The target is a DUF192 domain-containing protein from Betaproteobacteria, and the sequence used here may be just one domain of it.

Target sequence: MTSKANTIIHDSTGQALVTKLRHADSYFTRLRGLIGSPPLALQEGILISPCKQVHTHFMKYSIDVVFLDKHLTVINKIEAMPPWRVSSYVAVARYVLELPAYTAQDLEPADQLRLETR

The site combines a helical stretch carrying Tyr27, Phe28, Arg30, Leu31 and Arg32 with loops that supply Gln53, His55, His57, Phe58, Trp84 and Tyr89, among others. The design is a 79-residue minibinder that faces it with helices 2, 3 and 4.

Starting design: QTFREIVKKVIKKLNKKGIKLDLEDFDFDEDEEEFEELLKEVRKIDGSERGAEILAIRYLAVELDDNPEFQKAKKYLLQ

In silico complex, binder last:
Amino acid sequence: MTSKANTIIHDSTGQALVTKLRHADSYFTRLRGLIGSPPLALQEGILISPCKQVHTHFMKYSIDVVFLDKHLTVINKIEAMPPWRVSSYVAVARYVLELPAYTAQDLEPADQLRLETR
Amino acid sequence: QTFREIVKKVIKKLNKKGIKLDLEDFDFDEDEEEFEELLKEVRKIDGSERGAEILAIRYLAVELDDNPEFQKAKKYLLQ
Repeated sequence: MTSKANTIIHDSTGQALVTKLRHADSYFTRLRGLIGSPPLALQEGILISPCKQVHTHFMKYSIDVVFLDKHLTVINKIEAMPPWRVSSYVAVARYVLELPAYTAQDLEPADQLRLETR
Repeated sequence: QTFREIVKKVIKKLNKKGIKLDLEDFDFDEDEEEFEELLKEVRKIDGSERGAEILAIRYLAVELDDNPEFQKAKKYLLQ
């Protein structure tokens, strides 16, 4: 029996970026992503794993996209990625965190995130 | 037109571009109903043949994440 984390913490500030985390960690959920979902509310996010590239086709709203390595260290981000776009392929990424637009403003490359269950 | 049939058409396009893929290498059995439901949802958003083709390209991208030939072909197919 496995309990999945629901919270993402920005290590340097101790602040919760996400308190209602969804996981897209199966083949189907990774394909679906946020298609057909309402816009993410504040404190919501989806963690896609494994993932090295995202697209926003079929979306009706912009999102923030954060590429993370296997240690949940920030590689880079795309702020307010509009619908109908494809990101670059990020070979070192193992996760992508998708957030409401403009909620990843304080994240910078090399920042450390961690997962928690609260 | 089923999701499998759409993926088959995309594979044929890639084969013509020199990307050697075989439909039999992809397993549709476990999630077939879920793929068909997702296709229906996508068609509510974009009912064109291109919309369905984009979903199939995304499916292949998930399966072929580390295949550099597919990454090159994907950009071409999504334009």

Nothing here was measured: every structure and outcome comes from a structure prediction model. Each candidate adds mutations to the best design so far and is compared with it.

The first candidate combines L38S and V62I. The binder's Leu38 rests against the target's Phe28, Leu31, Arg32 and Ile35, and its Val62 against the target's Tyr27 and Arg30. The predicted effect is negative, and no reliable binding mode emerges. Serine is probably too small and polar to cover this greasy patch, though the bulkier isoleucine may contribute.

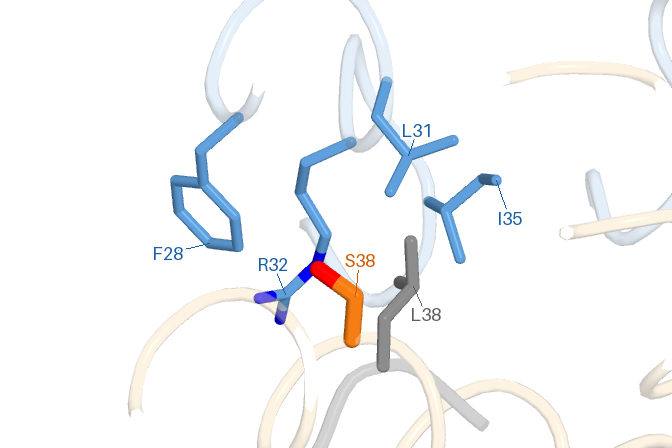
L38S beside the target's Phe28, Leu31, Arg32 and Ile35, with the old side chain gray, the new one orange and target residues blue. In every panel, a dashed line is a polar contact in that particular model; the description keeps to bonds found in a majority of the models.

Next come G51A and L55Q, both in helix 3. The binder's Gly51 just grazes the target's Phe58, while its Leu55 lies against the target's Leu31 and Phe58. This candidate scores far below the starting design, and its placement is uncertain. Glutamine may bury a polar amide among hydrophobic groups, and even alanine could crowd the space that glycine leaves.

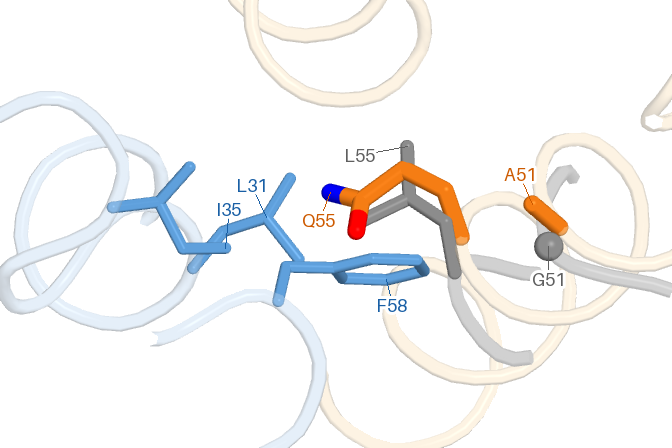
L55Q and G51A with the target's Leu31, Ile35 and Phe58.

V42P and D46L alter a helix 2 valine touching the target's Phe58 and a loop aspartate touching its Trp84. Together they are predicted to diminish binding, and the model cannot place the binder with confidence. Proline is a natural suspect because it lacks the backbone NH that a helix uses for hydrogen bonding.

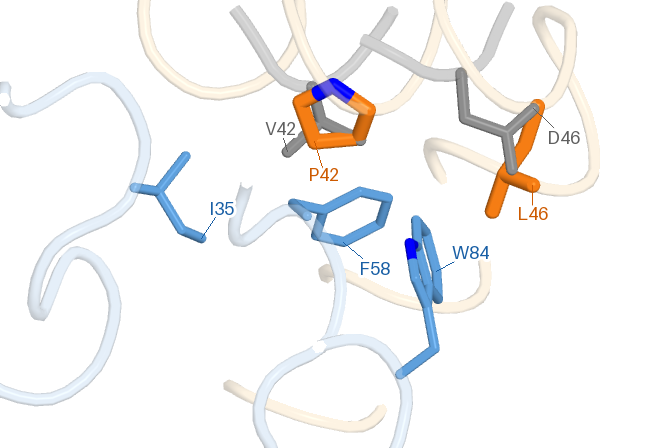
D46L and V42P near the target's Ile35, Phe58 and Trp84.

I45T and L55R both change binder residues that contact the target's Phe58, with Leu55 also reaching its Leu31. The calculation strongly disfavors the pair and offers no dependable pose. A hydroxyl and a positive charge are likely poor replacements for hydrocarbon around an aromatic ring.

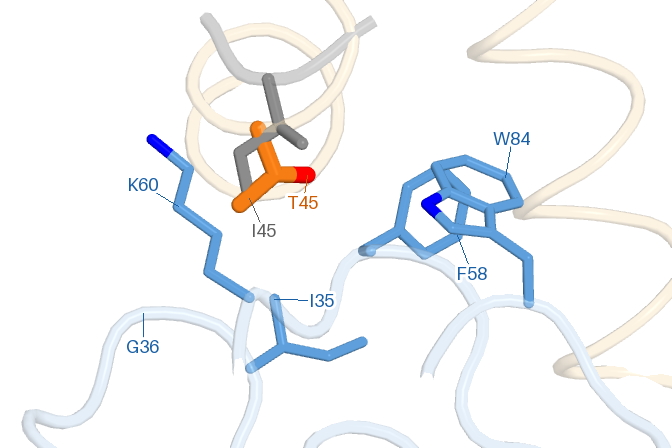
I45T laid onto the earlier design's pose, with the target's Ile35, Phe58 and Trp84.

Another candidate pairs L38Y, on the target's Phe28 and Leu31 patch, with Y59E. The binder's Tyr59 leans on the target's Tyr27 and shares a backbone hydrogen bond with it. The predicted effect is strongly negative, leaving the complex unresolved. Tyrosine may be too large for leucine's place, while glutamate trades an aromatic surface for a charge.

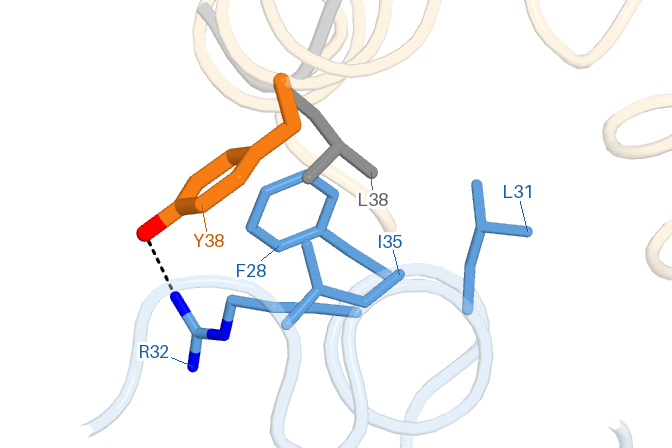
L38Y among the target's Phe28, Leu31, Arg32 and Ile35.

E34K reverses a binder charge beside the target's Phe28. With it comes R58S, shortening an arginine that touches the target's Leu31 and hydrogen-bonds to its His55. The candidate scores above the starting design, so both mutations are carried forward. Lys34 still meets the phenylalanine, and Ser58 keeps a hydrogen bond to the histidine. The binder's Val62 now reaches the target's Leu31, and its Asp65 exchanges a backbone hydrogen bond with the target's Tyr89 for a salt bridge with Arg30. Removing the long arginine may let helix 3 settle closer, although the lysine could also matter.

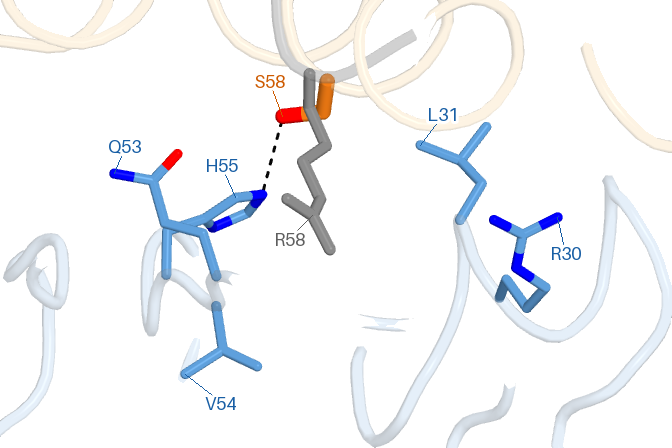
R58S with the target's Arg30, Leu31, Gln53 and His55.

S58D and Y59L revisit the serine bonded to the target's His55 and the neighboring tyrosine, which now rests on the target's Leu31. This pair is disfavored by the calculation. Asp58 preserves the hydrogen bond, and Leu59 touches the target's Tyr27 and Leu31. However, the binder's Val62 leaves that leucine and its Asp65 loses the salt bridge. New hydrogen bonds to the target's Tyr27 and Arg30 apparently do not compensate.

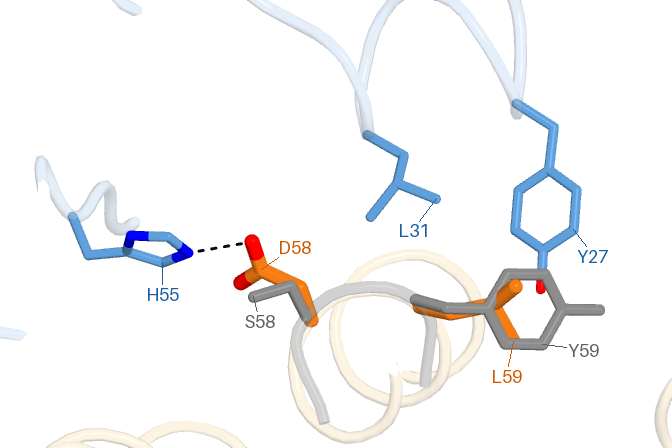
S58D and Y59L beside the target's Tyr27, Leu31 and His55.

L38D and L55I replace two binder leucines that share the target's Leu31, the former also touching Phe28 and Arg32, the latter Phe58. They are predicted to diminish binding sharply, and no trustworthy pose results. Burying aspartate is probably costly even near an arginine, and isoleucine's branch close to the backbone may fit poorly.

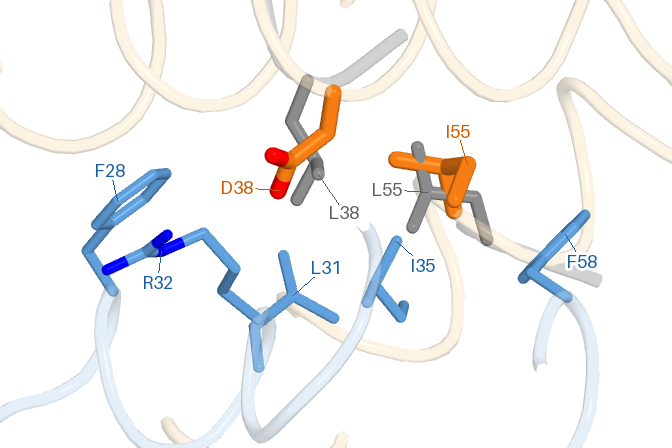
L38D and L55I laid onto the earlier design's pose, with the target's Phe28, Leu31, Arg32 and Phe58.

K34W changes the lysine on the target's Phe28. Its partner, L78V, changes a helix 4 leucine that contacts the target's Val86 and makes a backbone hydrogen bond with its His57. The candidate scores far below the best design so far, with no clear docking arrangement. Valine may lack the necessary reach, or tryptophan may be too bulky.

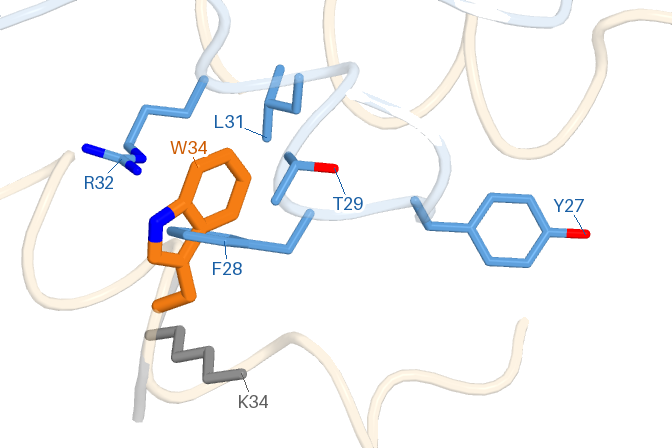
K34W laid onto the earlier design's pose, near the target's Tyr27, Phe28 and Leu31.

With G51I and Q71D, the mutations fall on the glycine skimming the target's Phe58 and a glutamine lying against its Tyr89. The predicted effect is heavily negative, and the binder's position becomes uncertain. Isoleucine plausibly collides with the phenylalanine, while the shorter, charged aspartate may cover the tyrosine less well.

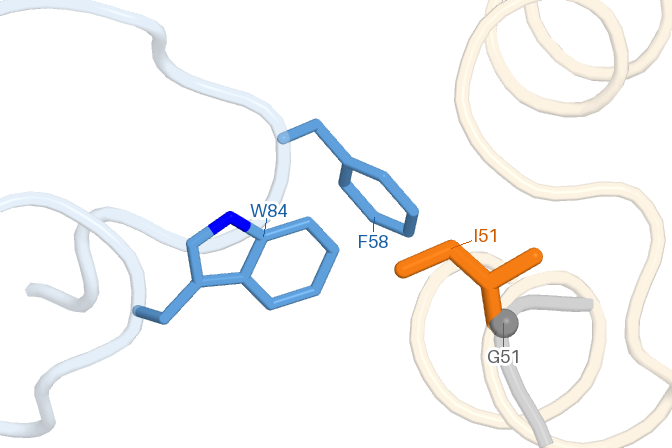
G51I laid onto the earlier design's pose, with the target's Phe58 and Trp84.

K20D, in a loop, and P68E, in helix 4, involve binder residues with no consistent target contact. They are predicted to boost binding, and both are kept. Neither new residue settles onto the target, though the binder's Leu78 gains contact with the target's His57. The contacts explain little here. Added negative charge might suit a site rich in basic residues, or replacing proline might change how helix 4 sits.

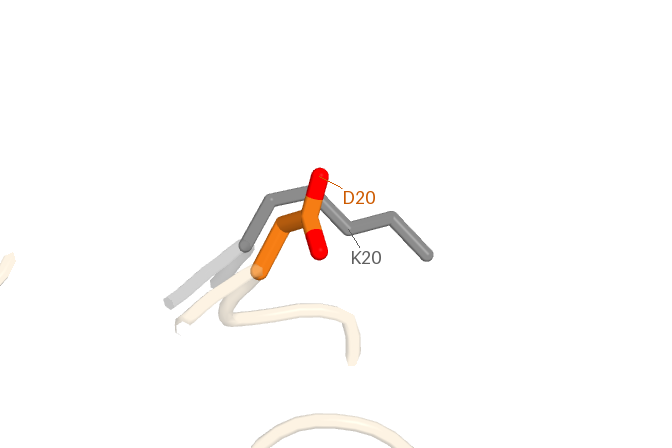
K20D, with no target residue close enough to be drawn.

D46M and Q71H replace the aspartate now touching the target's Phe58 and Trp84 and the glutamine on its Tyr89. The calculation disfavors this candidate by a wide margin. Met46 retains both aromatic neighbors, but His71 finds no stable partner, and the binder's Val62 and Asp65 lose their respective links to the target's Leu31 and Arg30. Such distant losses suggest that the whole binder shifts.

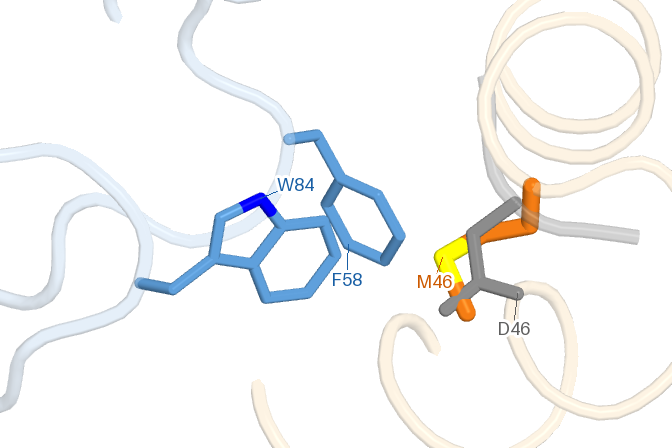
D46M beside the target's Phe58 and Trp84.

L55H and L78R act on separate patches: the binder's Leu55 sits on the target's Leu31, and its Leu78 against the target's His55, His57 and Val86. The result scores far below the best design so far and has no convincing pose. Both mutations put polar groups where leucine probably provides a close hydrophobic fit.

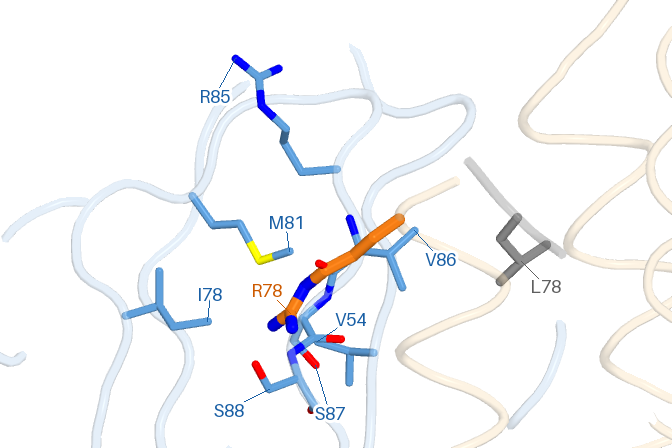
L78R laid onto the earlier design's pose, near the target's Val54, Arg85, Val86 and Ser87.

G51D and Y59E introduce acids at the glycine next to the target's Phe58 and the tyrosine on its Leu31. A large drop in binding is predicted, and the model settles on no firm arrangement. Either carboxylate would likely have to shed water against a nonpolar surface without finding a countercharge.

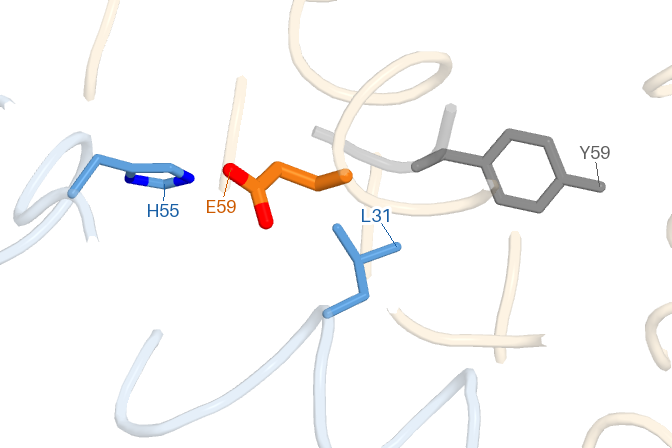
Y59E laid onto the earlier design's pose, with the target's Leu31 and His55.

K16E changes a helix 1 lysine with no lasting target contact, and K34L the lysine on the target's Phe28. The candidate scores about level with the best design so far, and neither mutation is kept. Leu34 still touches the ring, and the binder's Lys72 picks up the target's Tyr89. Since glutamate, lysine and leucine all make the contact at position 34, it seems not to need a particular charge.

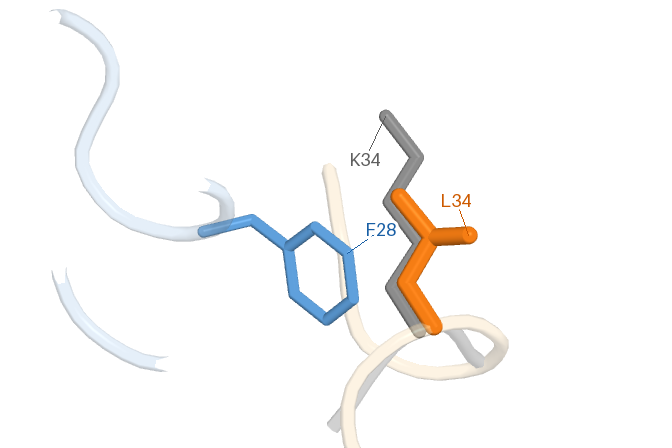
K34L next to the target's Phe28.

V42L, K74F and L78N arrive together. The binder's Val42 touches the target's Phe58, its Lys74 hydrogen-bonds to the target's Gln53, and its Leu78 spans the target's His55, His57 and Val86. The predicted effect is strongly negative. Leu42 adds the target's Ile35, while Phe74 touches Gln53 and Val86 but cannot keep the hydrogen bond. Asn78 bonds to the target's His57 and stays by Val86, yet no longer lies against either histidine. That lost hydrophobic cover may outweigh the additions.

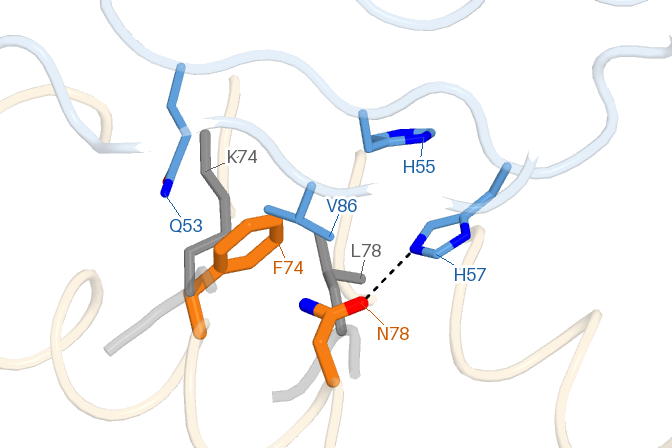
L78N and K74F with the target's Gln53, His55, His57 and Val86.

V42M and L78H return to the valine on the target's Phe58 and the leucine by its His57 and Val86. The calculation strongly disfavors them and yields no secure placement. Methionine may overfill the valine's space, and a flat, polar histidine ring is probably a poor stand-in for leucine.

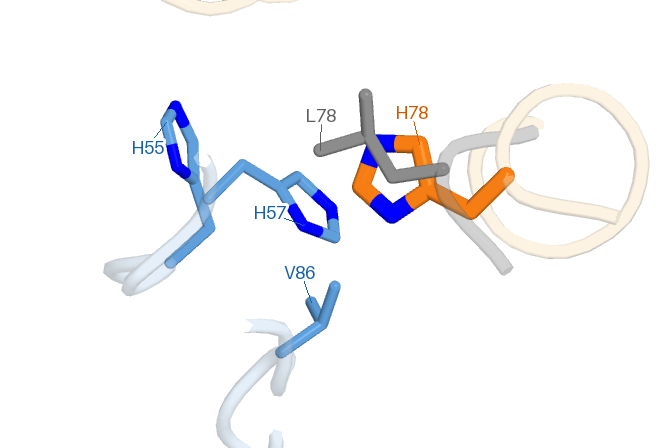
L78H beside the target's His55, His57 and Val86.

The following candidate carries F35L, E63M and Q71H. The binder's Phe35 touches the target's Phe28 and Leu31, its Glu63 the target's Tyr27, and its Gln71 the target's Tyr89. The trio scores above the best design so far and is adopted. Leu35 keeps only the phenylalanine contact, while Met63 and His71 each keep their tyrosine. The binder's Asp31 and Tyr59 also engage the target's Tyr27, though helix 4 gives up some contact with the target's Gln53, His55 and Val86. Methionine may suit the tyrosine ring better than glutamate does. Q71H also appeared in a strongly disfavored pair, so its own contribution is unclear.

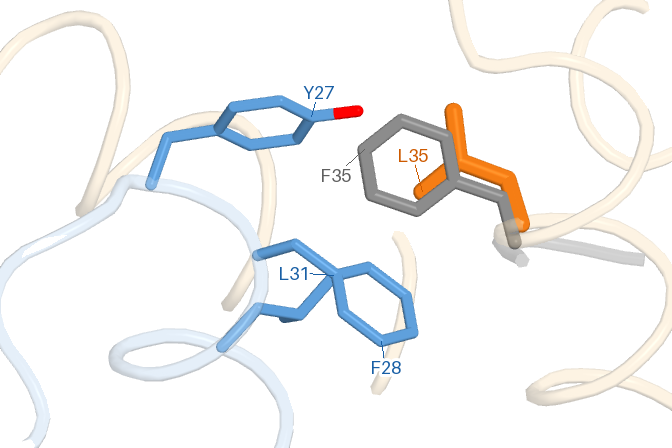
F35L with the target's Tyr27, Phe28 and Leu31.

K74A and K75Q remove adjacent helix 4 lysines, the first hydrogen-bonded to the target's Gln53, the second without a regular partner. The predicted effect is positive, and both are retained. Ala74 only brushes the glutamine, while Gln75 meets the target's Ser88. The binder's Asp65 and Glu68 gain the target's Pro50 and Tyr89, respectively, as its Asp31 leaves Tyr27 and its Asp46 leaves Phe58. Less bulk and positive charge may let helix 4 nestle against the loops, and the lysine's hydrogen bond appears dispensable.

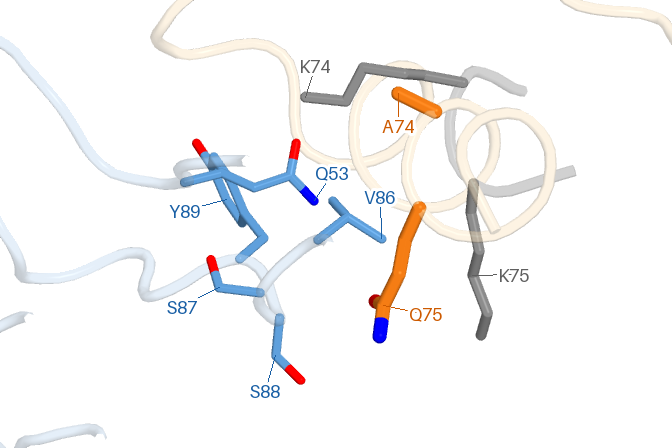
K75Q and K74A near the target's Gln53, Val86, Ser88 and Tyr89.

This is the best design overall. It carries K20D, E34K, F35L, R58S, E63M, P68E, Q71H, K74A and K75Q, scores far above the start and has a confidently predicted interface.

Final design: QTFREIVKKVIKKLNKKGIDLDLEDFDFDEDEEKLEELLKEVRKIDGSERGAEILAISYLAVMLDDNEEFHKAAQYLLQ

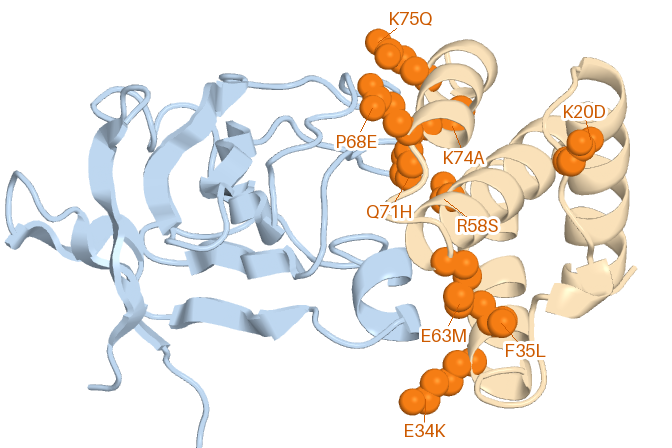
The final complex, with the target pale blue, the binder pale orange and side chains that differ from the start as orange spheres.

Because mutations always came in groups, the lessons for single positions are inferences. The predictions favor a hydrophobic center: binder Leu38, Leu55, Tyr59 and Val62 around the target's Leu31, Val42, Ile45 and Ile54 around its Phe58, and Leu78 against its His57 and Val86. Shape appears to matter too, since every candidate replacing the binder's Leu38, Val42, Leu55 or Leu78 scores lower, even with another hydrophobic residue. Binder position 51 seems best left as glycine.

Around that center, the predictions favor a small hydrogen-bonding serine at binder position 58 for the target's His55, methionine at 63 for its Tyr27, and aspartate at 65, which ends up in a salt bridge with its Lys52. Helix 4 does well with fewer lysines, a small residue at 74, and polar Glu68, His71 and Gln75 along the target's Gln53, Ser88 and Tyr89. The changes to avoid are charged or polar groups in the hydrophobic center, added bulk near the target's Phe58, and proline in the middle of helix 2.